The target was a flagellar protein from Bacillaceae.

Target sequence: MENGIEKLKHLPLSLYRPIQKKQNDTSFQTLFQEKLTISKHARARLDERNIVISDEKWNLMEDRLSEAKQKGIQDALFLSNEGAFIISVKNSTLITAMNRKEAASQIFTNINGTILLD

Starting binder: GEEERRERIRRYYRVLSEEFRELQGGRPMQIVGEEEATPREVLTYAEFVVDMLRARPRGAFPSVRERLEALLEEAAREPEYGEEFREALEELRQ

Predicted structure:
């Protein structure tokens, strides 16, 4: 018996639902790829700093999130030209975002991994 | 050759990762993507580490500064982004 909906269930909203806190509790094996959510705080930070993350960069971040989980990283700094991002790997959540110069003067007391995006 | 260039780029990434760790208090940290590190990614990281070091009190972390300068002097001769690495070196020296 299938544990839920068949793999080819095409709900367009699930393919481009970038920010919804609402996450259907799905048990699909084919959806086990790590999905990165954005906290309300991080969304505000992105807007305030005019940081735009392309769909391509977002997908790369999700791939790197999967790698980070396999390595046992709990919280990580993701660094790109566009900015610096603190990601809870444990919770698959973008916690906050900042410009590179802001990040340069910070001490990130809880990260145990770094990821370069570009 | 190309293999030697790729190994230099990976080494820069490892060195920068250690410098980042030292500037952050020396806690154990893991890195991701070293094997596929590109010159552009390493440049971004180097610029960030320069900014981090410059945000600290002058004279702090002298060993990190020495190693970062040596890395940037070498990287400034790279065929890709050499000029940008040199600019980062000049910024560090200001």

The structures and binding outcomes described here were all predicted by computer, and none was measured.

The first candidate changed the binder's Gln30 to Trp, Ile31 to Thr and Glu41 to Phe. Gln30, in a loop, had hydrogen-bonded to the backbone of target Lys71 and touched Ile73. Ile31 had grazed the target, and Glu41, in helix 2, had met target Leu116 and Asp118. The predicted effect was strongly negative. Trp30 kept the loop's backbone pairing with target Asn112 and Thr114 but lost Lys71, while Phe41 traded Leu116 for Leu117. The missing hydrogen bond may have contributed.

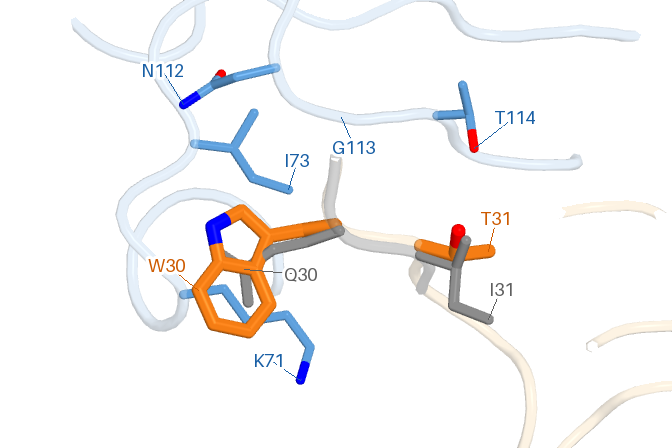
Gln30 to Trp and Ile31 to Thr near target Lys71, Ile73 and Thr114, with old side chains gray, new ones orange and target residues blue. Each close-up shows one of several predicted models, with close polar atoms joined by dashes; the text goes by what most predictions agree on, which may be fewer bonds.

Again from the starting design, Tyr13 went to Phe, Tyr45 to Phe and Asp51 to Glu. The tyrosines, in helices 1 and 2, had rested against target Leu116, and Asp51 had hardly reached the target. This was predicted to be advantageous, and it became the incumbent. Both phenylalanines stayed on Leu116, and Glu51 formed a salt bridge with target Arg100. Binder Glu41 also paired with target Arg64, and binder Arg56 bonded to the backbone of target Ala104. Greasier rings and a longer acid plausibly suited these partners, though their effects could not be separated.

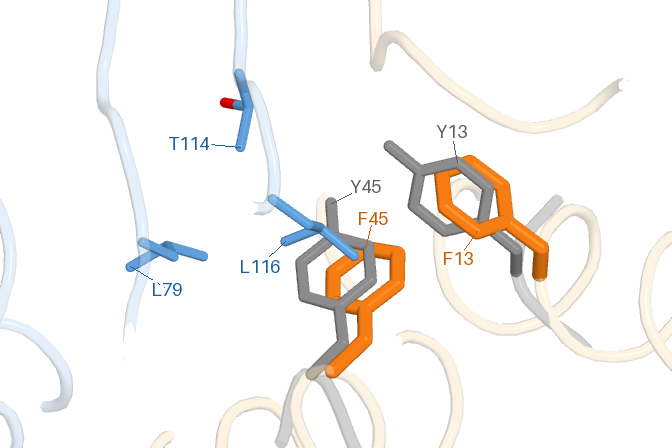
Tyr45 to Phe and Tyr13 to Phe, with target Leu79, Thr114 and Leu116.

Next, Arg27, Phe48 and Arg56 each went to Met. The two loop arginines had hydrogen-bonded to the backbone of target Phe108 and Ala104, respectively, and Phe48, in helix 2, had covered target Leu79, Ala103 and Ala104. The combination was predicted to be highly deleterious. The binder shifted, Met48 lay against target Leu77 and Ala103, and both arginine bonds vanished, as did those from binder Gln24. Methionine cannot donate such bonds, which probably helped unsettle the pose.

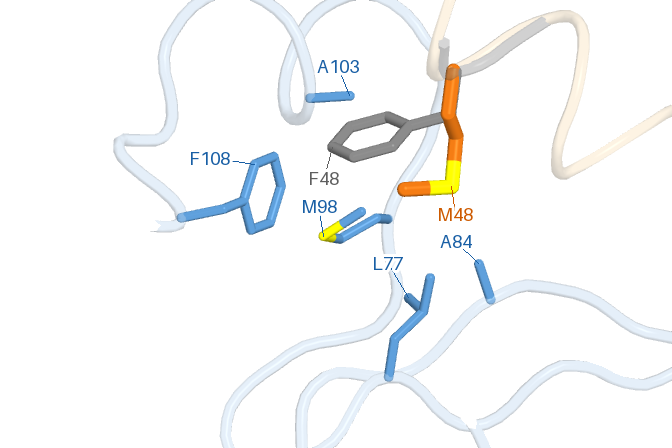
Phe48 to Met near target Leu77, Ala103 and Phe108, with the old binder laid onto the new pose.

Another candidate combined Phe48 to Met with Met29 to Leu and Ile31 to Met. In the incumbent's loop, Met29 had touched target Ile111 and Asn112, and Ile31 target Thr114. The prediction was again strongly negative. The loop contacts survived, but Met48 left the hydrophobic patch and touched only target Arg100. A flexible chain seemed a poor substitute for the broad ring.

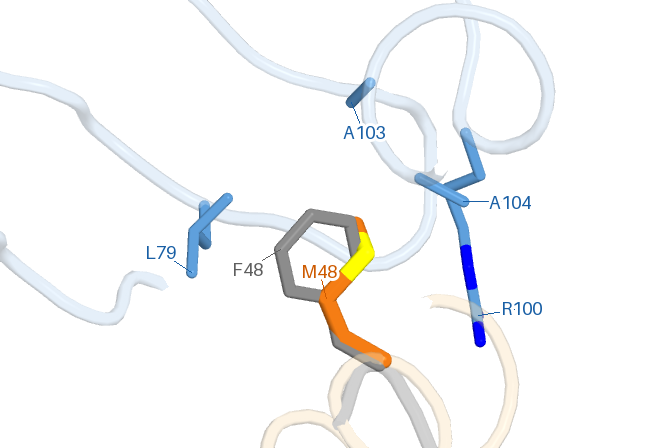
Phe48 to Met, with target Leu79, Arg100, Ala103 and Ala104.

Leu23 to Gln was then paired with Gln30 to Gly. Leu23, in helix 1, had only brushed target Ile107, whereas the Gln30 side chain had engaged Lys71 and Ile73. These mutations were predicted to be very damaging. Gln23 found no lasting partner, and Gly30 retained only the backbone pairing. Glycine removed side-chain contacts and may also have loosened the loop.

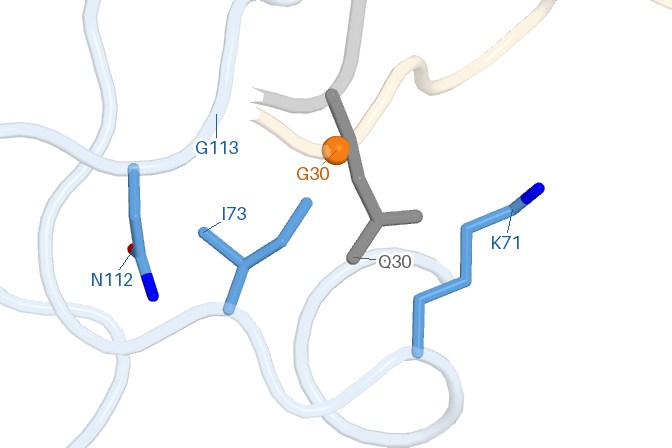
Gln30 to Gly, with target Lys71, Ile73 and Asn112.

The following candidate took Met29 to Asp and Phe48 to Tyr, altering the binder's contacts with target Ile111 and with the patch around Leu79. A large negative effect was predicted. Tyr48 kept the ring's contacts and even added a hydrogen bond to the backbone of target Ala103, while Asp29 lost Ile111. A short, charged side chain beside that hydrophobic residue was a likely problem, although burying the tyrosine hydroxyl may also have carried a cost.

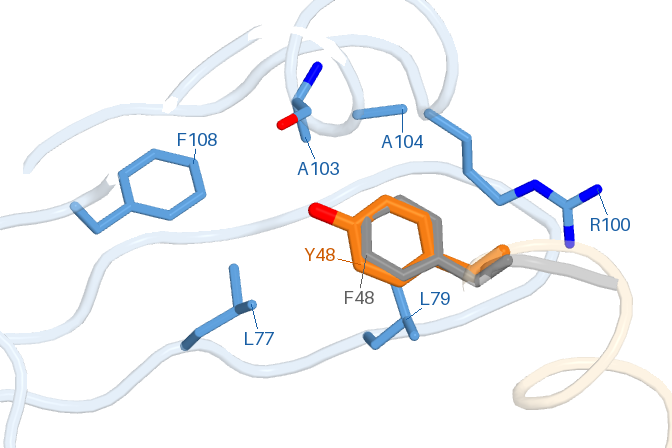
Phe48 to Tyr, with target Leu77, Leu79, Ala103 and Ala104.

Leu23 to Val came with Arg56 to Tyr, replacing a marginal neighbor of target Ile107 and the hydrogen-bond donor to target Ala104. The pair was predicted to be strongly deleterious. Both new residues merely skimmed Ile107, and the bond was gone. That loss may have mattered, but the contacts did little to explain so large a drop.

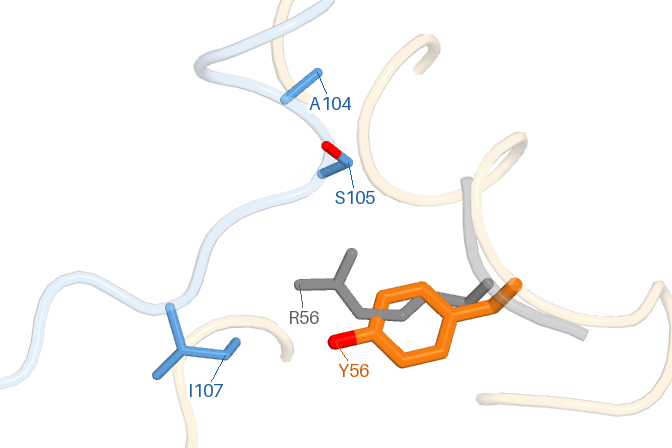
Arg56 to Tyr, with target Ala104, Ser105 and Ile107.

Within helix 2, Arg40 went to Tyr, Phe45 to Val and Met52 to Val. Arg40 had been at the fringe of the interface, Phe45 on target Leu116, and Met52 on target Ala104. The predicted effect was severely negative, and the binder could no longer be placed reliably. Valine is short and a poor helix former, so two of them may have weakened both the helix and its hydrophobic face.

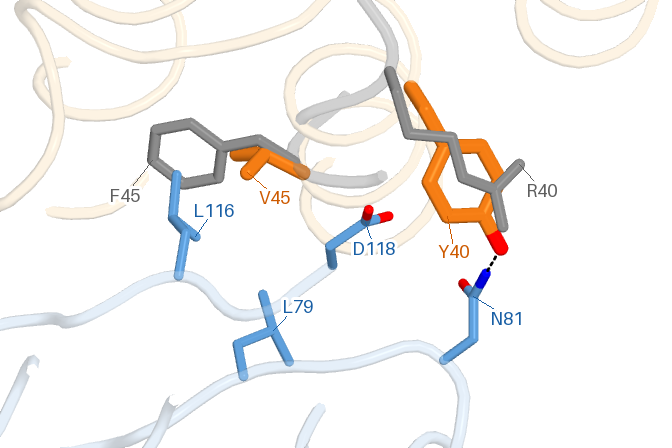
Arg40 to Tyr and Phe45 to Val, with target Leu79, Asn81, Leu116 and Asp118.

Then came Arg27 to Ala, Met29 to Ile and Phe48 to Arg. The old residues had met target Phe108 and Thr109, Ile111 and Asn112, and the Leu79 patch, respectively. This set was predicted to be highly damaging, and no trustworthy binding arrangement emerged. Arginine at 48 would have put a positive charge on a hydrophobic surface beside target Arg100, a plausible cause.

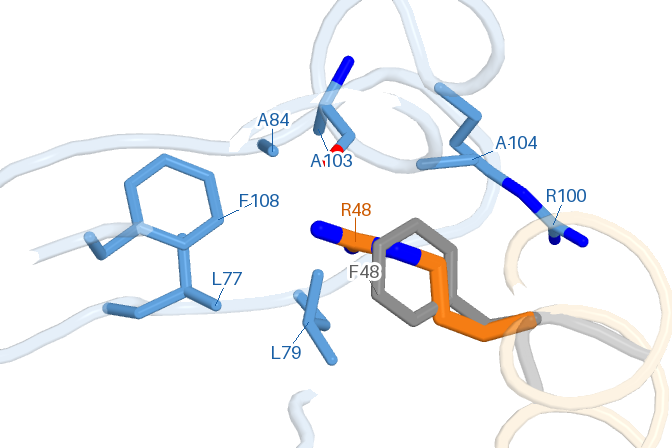
Phe48 to Arg near target Leu79, Arg100 and Ala103, with the variant laid onto the earlier design's pose.

The next candidate carried Phe13 to Leu, Gln24 to Phe and Thr44 to Asn. Phe13 had touched target Leu116, Gln24 in helix 1 had bonded to the backbone of target Gln106 and Phe108, and Thr44 in helix 2 to that of target Asp118. It was predicted to be deleterious. Leu13 still reached Leu116, Phe24 leaned on target Phe108 and Ile111, and Asn44 added hydrogen bonds to target Arg100 and Asp118. These gains apparently did not repay losing the glutamine's bonds or the ring at 13.

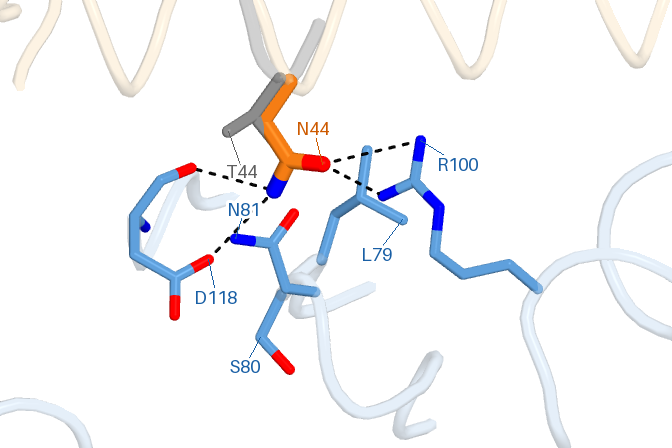
Thr44 to Asn, with target Asn81, Arg100 and Asp118.

Gln24 to Glu and Phe48 to Glu put acids in place of that same backbone-binding amide and the ring on target Leu79. The predicted effect was strongly negative, with the binder's position left uncertain. Glutamate cannot donate hydrogen bonds as glutamine does, and at 48 it would probably have buried a charge, despite target Arg100 nearby.

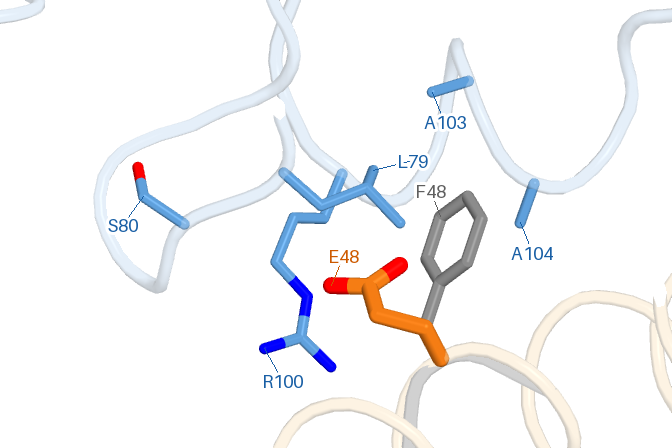
Phe48 to Glu near target Leu79, Arg100 and Ala104, with the variant laid onto the earlier design's pose.

After that, Arg27 went to Val, Val32 to His and Thr44 to Arg. Arg27 and Thr44 had both bonded to target backbone, while Val32, in the loop, had nestled among target Glu67, Lys71 and Ile115. The candidate was predicted to be very damaging. Both of those hydrogen bonds disappeared, and His32 touched target Lys71 and Ile73, giving up Glu67 and Ile115. The polar ring may have fitted poorly into a niche suited to valine.

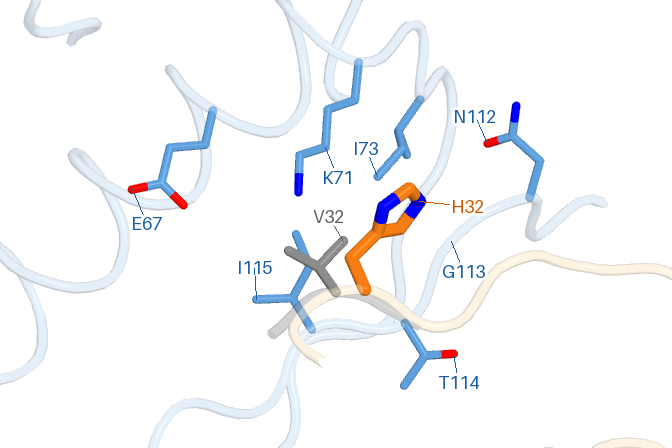
Val32 to His, with target Glu67, Lys71, Ile73 and Ile115.

Helix 2 then received Glu41 to His, Glu47 to Thr and Ala55 to Leu. Glu41 had formed the salt bridge with target Arg64, Glu47 had grazed target Arg100, and Ala55 had touched target Ser105. These were predicted to be neutral, and the incumbent stayed. Thr47 hydrogen-bonded to Arg100 and Leu55 added contact with target Ala104, while the salt bridge and binder Arg56's hydrogen bond were lost. Either gains offset losses, or these contacts counted for little.

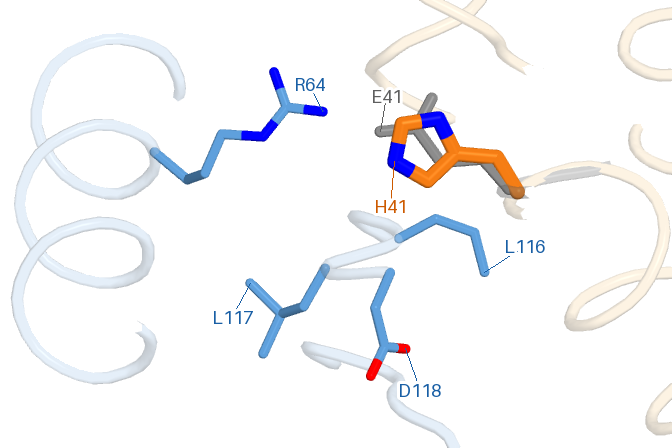
Glu41 to His, with target Arg64, Leu116 and Asp118.

Phe20 to Leu and Val32 to Ala shrank two hydrophobic residues. Phe20, in helix 1, had lain against target Leu77 and Thr114, and Val32 against target Ile115 and its neighbors. The prediction was sharply negative, and it offered no dependable placement of the binder. The smaller side chains probably left gaps against the target's strands.

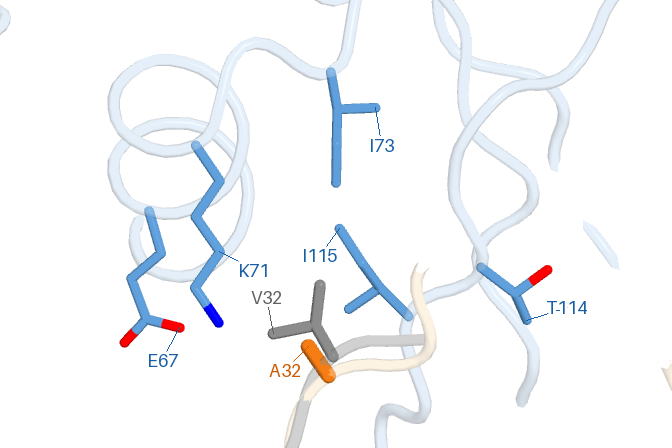
Val32 to Ala, with target Glu67, Lys71 and Ile115.

Another candidate brought together Leu23 to Ala, Met29 to His and Ala55 to Leu, at positions facing target Ile107, Ile111 and Ser105, respectively. It was predicted to be highly deleterious. His29 nevertheless gained contacts, including hydrogen bonds to target Thr114, which binder Phe20 ceased to touch. Because Leu55 had appeared in a neutral candidate, suspicion fell on the polar ring at 29 or the shortened side chain at 23.

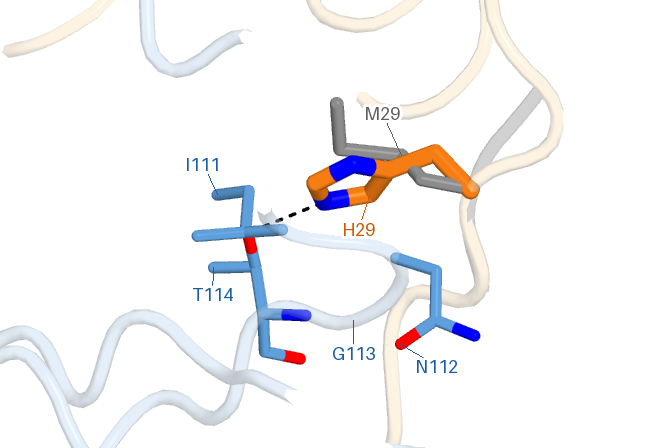
Met29 to His, with target Ile111, Asn112 and Thr114.

Phe13 to Leu returned alongside Glu47 to Leu, replacing the ring on target Leu116 and an acid just within reach of target Arg100. The predicted effect was negative. Each leucine kept its predecessor's contact, but binder Phe20, Ala55 and Arg56 all lost partners. Both candidates with Leu13 had fallen behind, hinting that the larger ring seated the binder better.

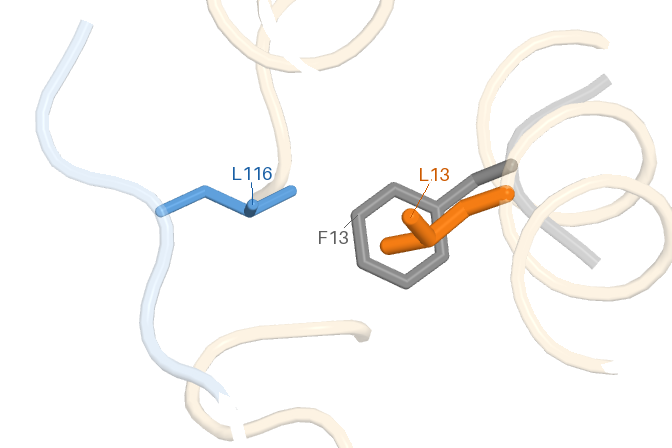
Phe13 to Leu, with target Leu116.

Val32 to Arg was tried with Arg56 to Ala, removing the valine beside target Lys71 and Ile115 and the bond to target Ala104. This was predicted to be severely damaging, and the complex could not be modelled with confidence. A long, positive side chain may have crowded the valine's niche and repelled Lys71.

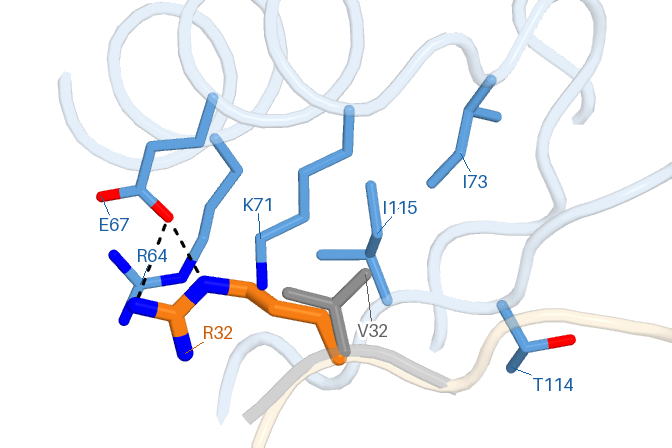
Val32 to Arg, with target Glu67, Lys71 and Ile115.

Ile31 to Val was combined with Glu41 to Gln. Ile31 had rested on target Thr114, and Glu41 had paired with target Arg64 while touching Asp118. The mutations were predicted to be beneficial, and this candidate became the incumbent. Val31 only brushed Thr114, Gln41 kept Asp118 without the salt bridge, and binder Thr44 let go of Asp118. The contacts did not explain the gain, though removing a negative charge beside Asp118 may have helped.

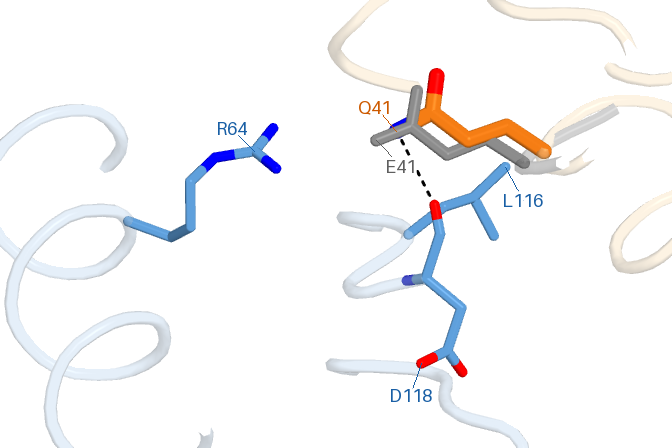
Glu41 to Gln, with target Arg64, Leu116 and Asp118.

That design was the best overall, carrying Tyr13 to Phe, Ile31 to Val, Glu41 to Gln, Tyr45 to Phe and Asp51 to Glu. Its interface was modelled with confidence, and it was predicted to be far better than the start.

Final binder: GEEERRERIRRYFRVLSEEFRELQGGRPMQVVGEEEATPRQVLTFAEFVVEMLRARPRGAFPSVRERLEALLEEAAREPEYGEEFREALEELRQ

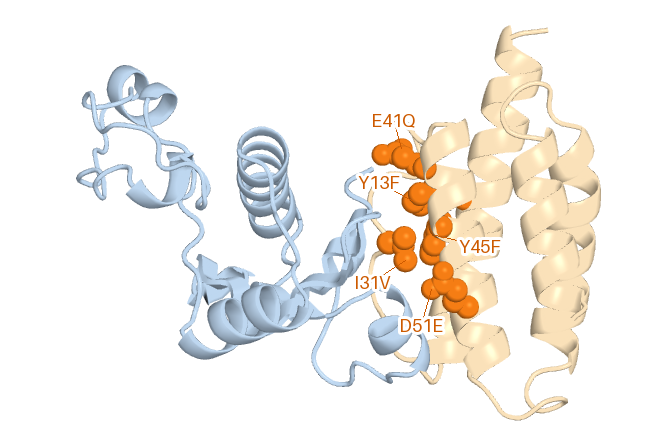
The whole final complex, with the target pale blue, the binder pale orange and side chains that differ from the start as orange spheres.

Since the mutations always came in groups, preferences at single positions remained inferences. The predictions favored a hydrophobic binder face, with Phe48 over target Leu79, Ala103 and Ala104, Met52 beside it, Phe20 on target Leu77 and Thr114, and Phe13 and Phe45 on target Leu116. They also favored a loop paired by its backbone with target Asn112 and Thr114, with Met29 on target Ile111, Gln30 bonding to target Lys71 and a compact Val32 against target Ile115.

Around that core, they favored hydrogen-bond donors facing target backbone, as with Gln24 and Arg56, along with Glu51 reaching target Arg100 and an uncharged Gln41 beside target Asp118. They weighed against shrinking the hydrophobic residues, placing charges or polar rings at binder positions 29, 32 and 48, and giving up hydrophobic fit merely to gain hydrogen bonds.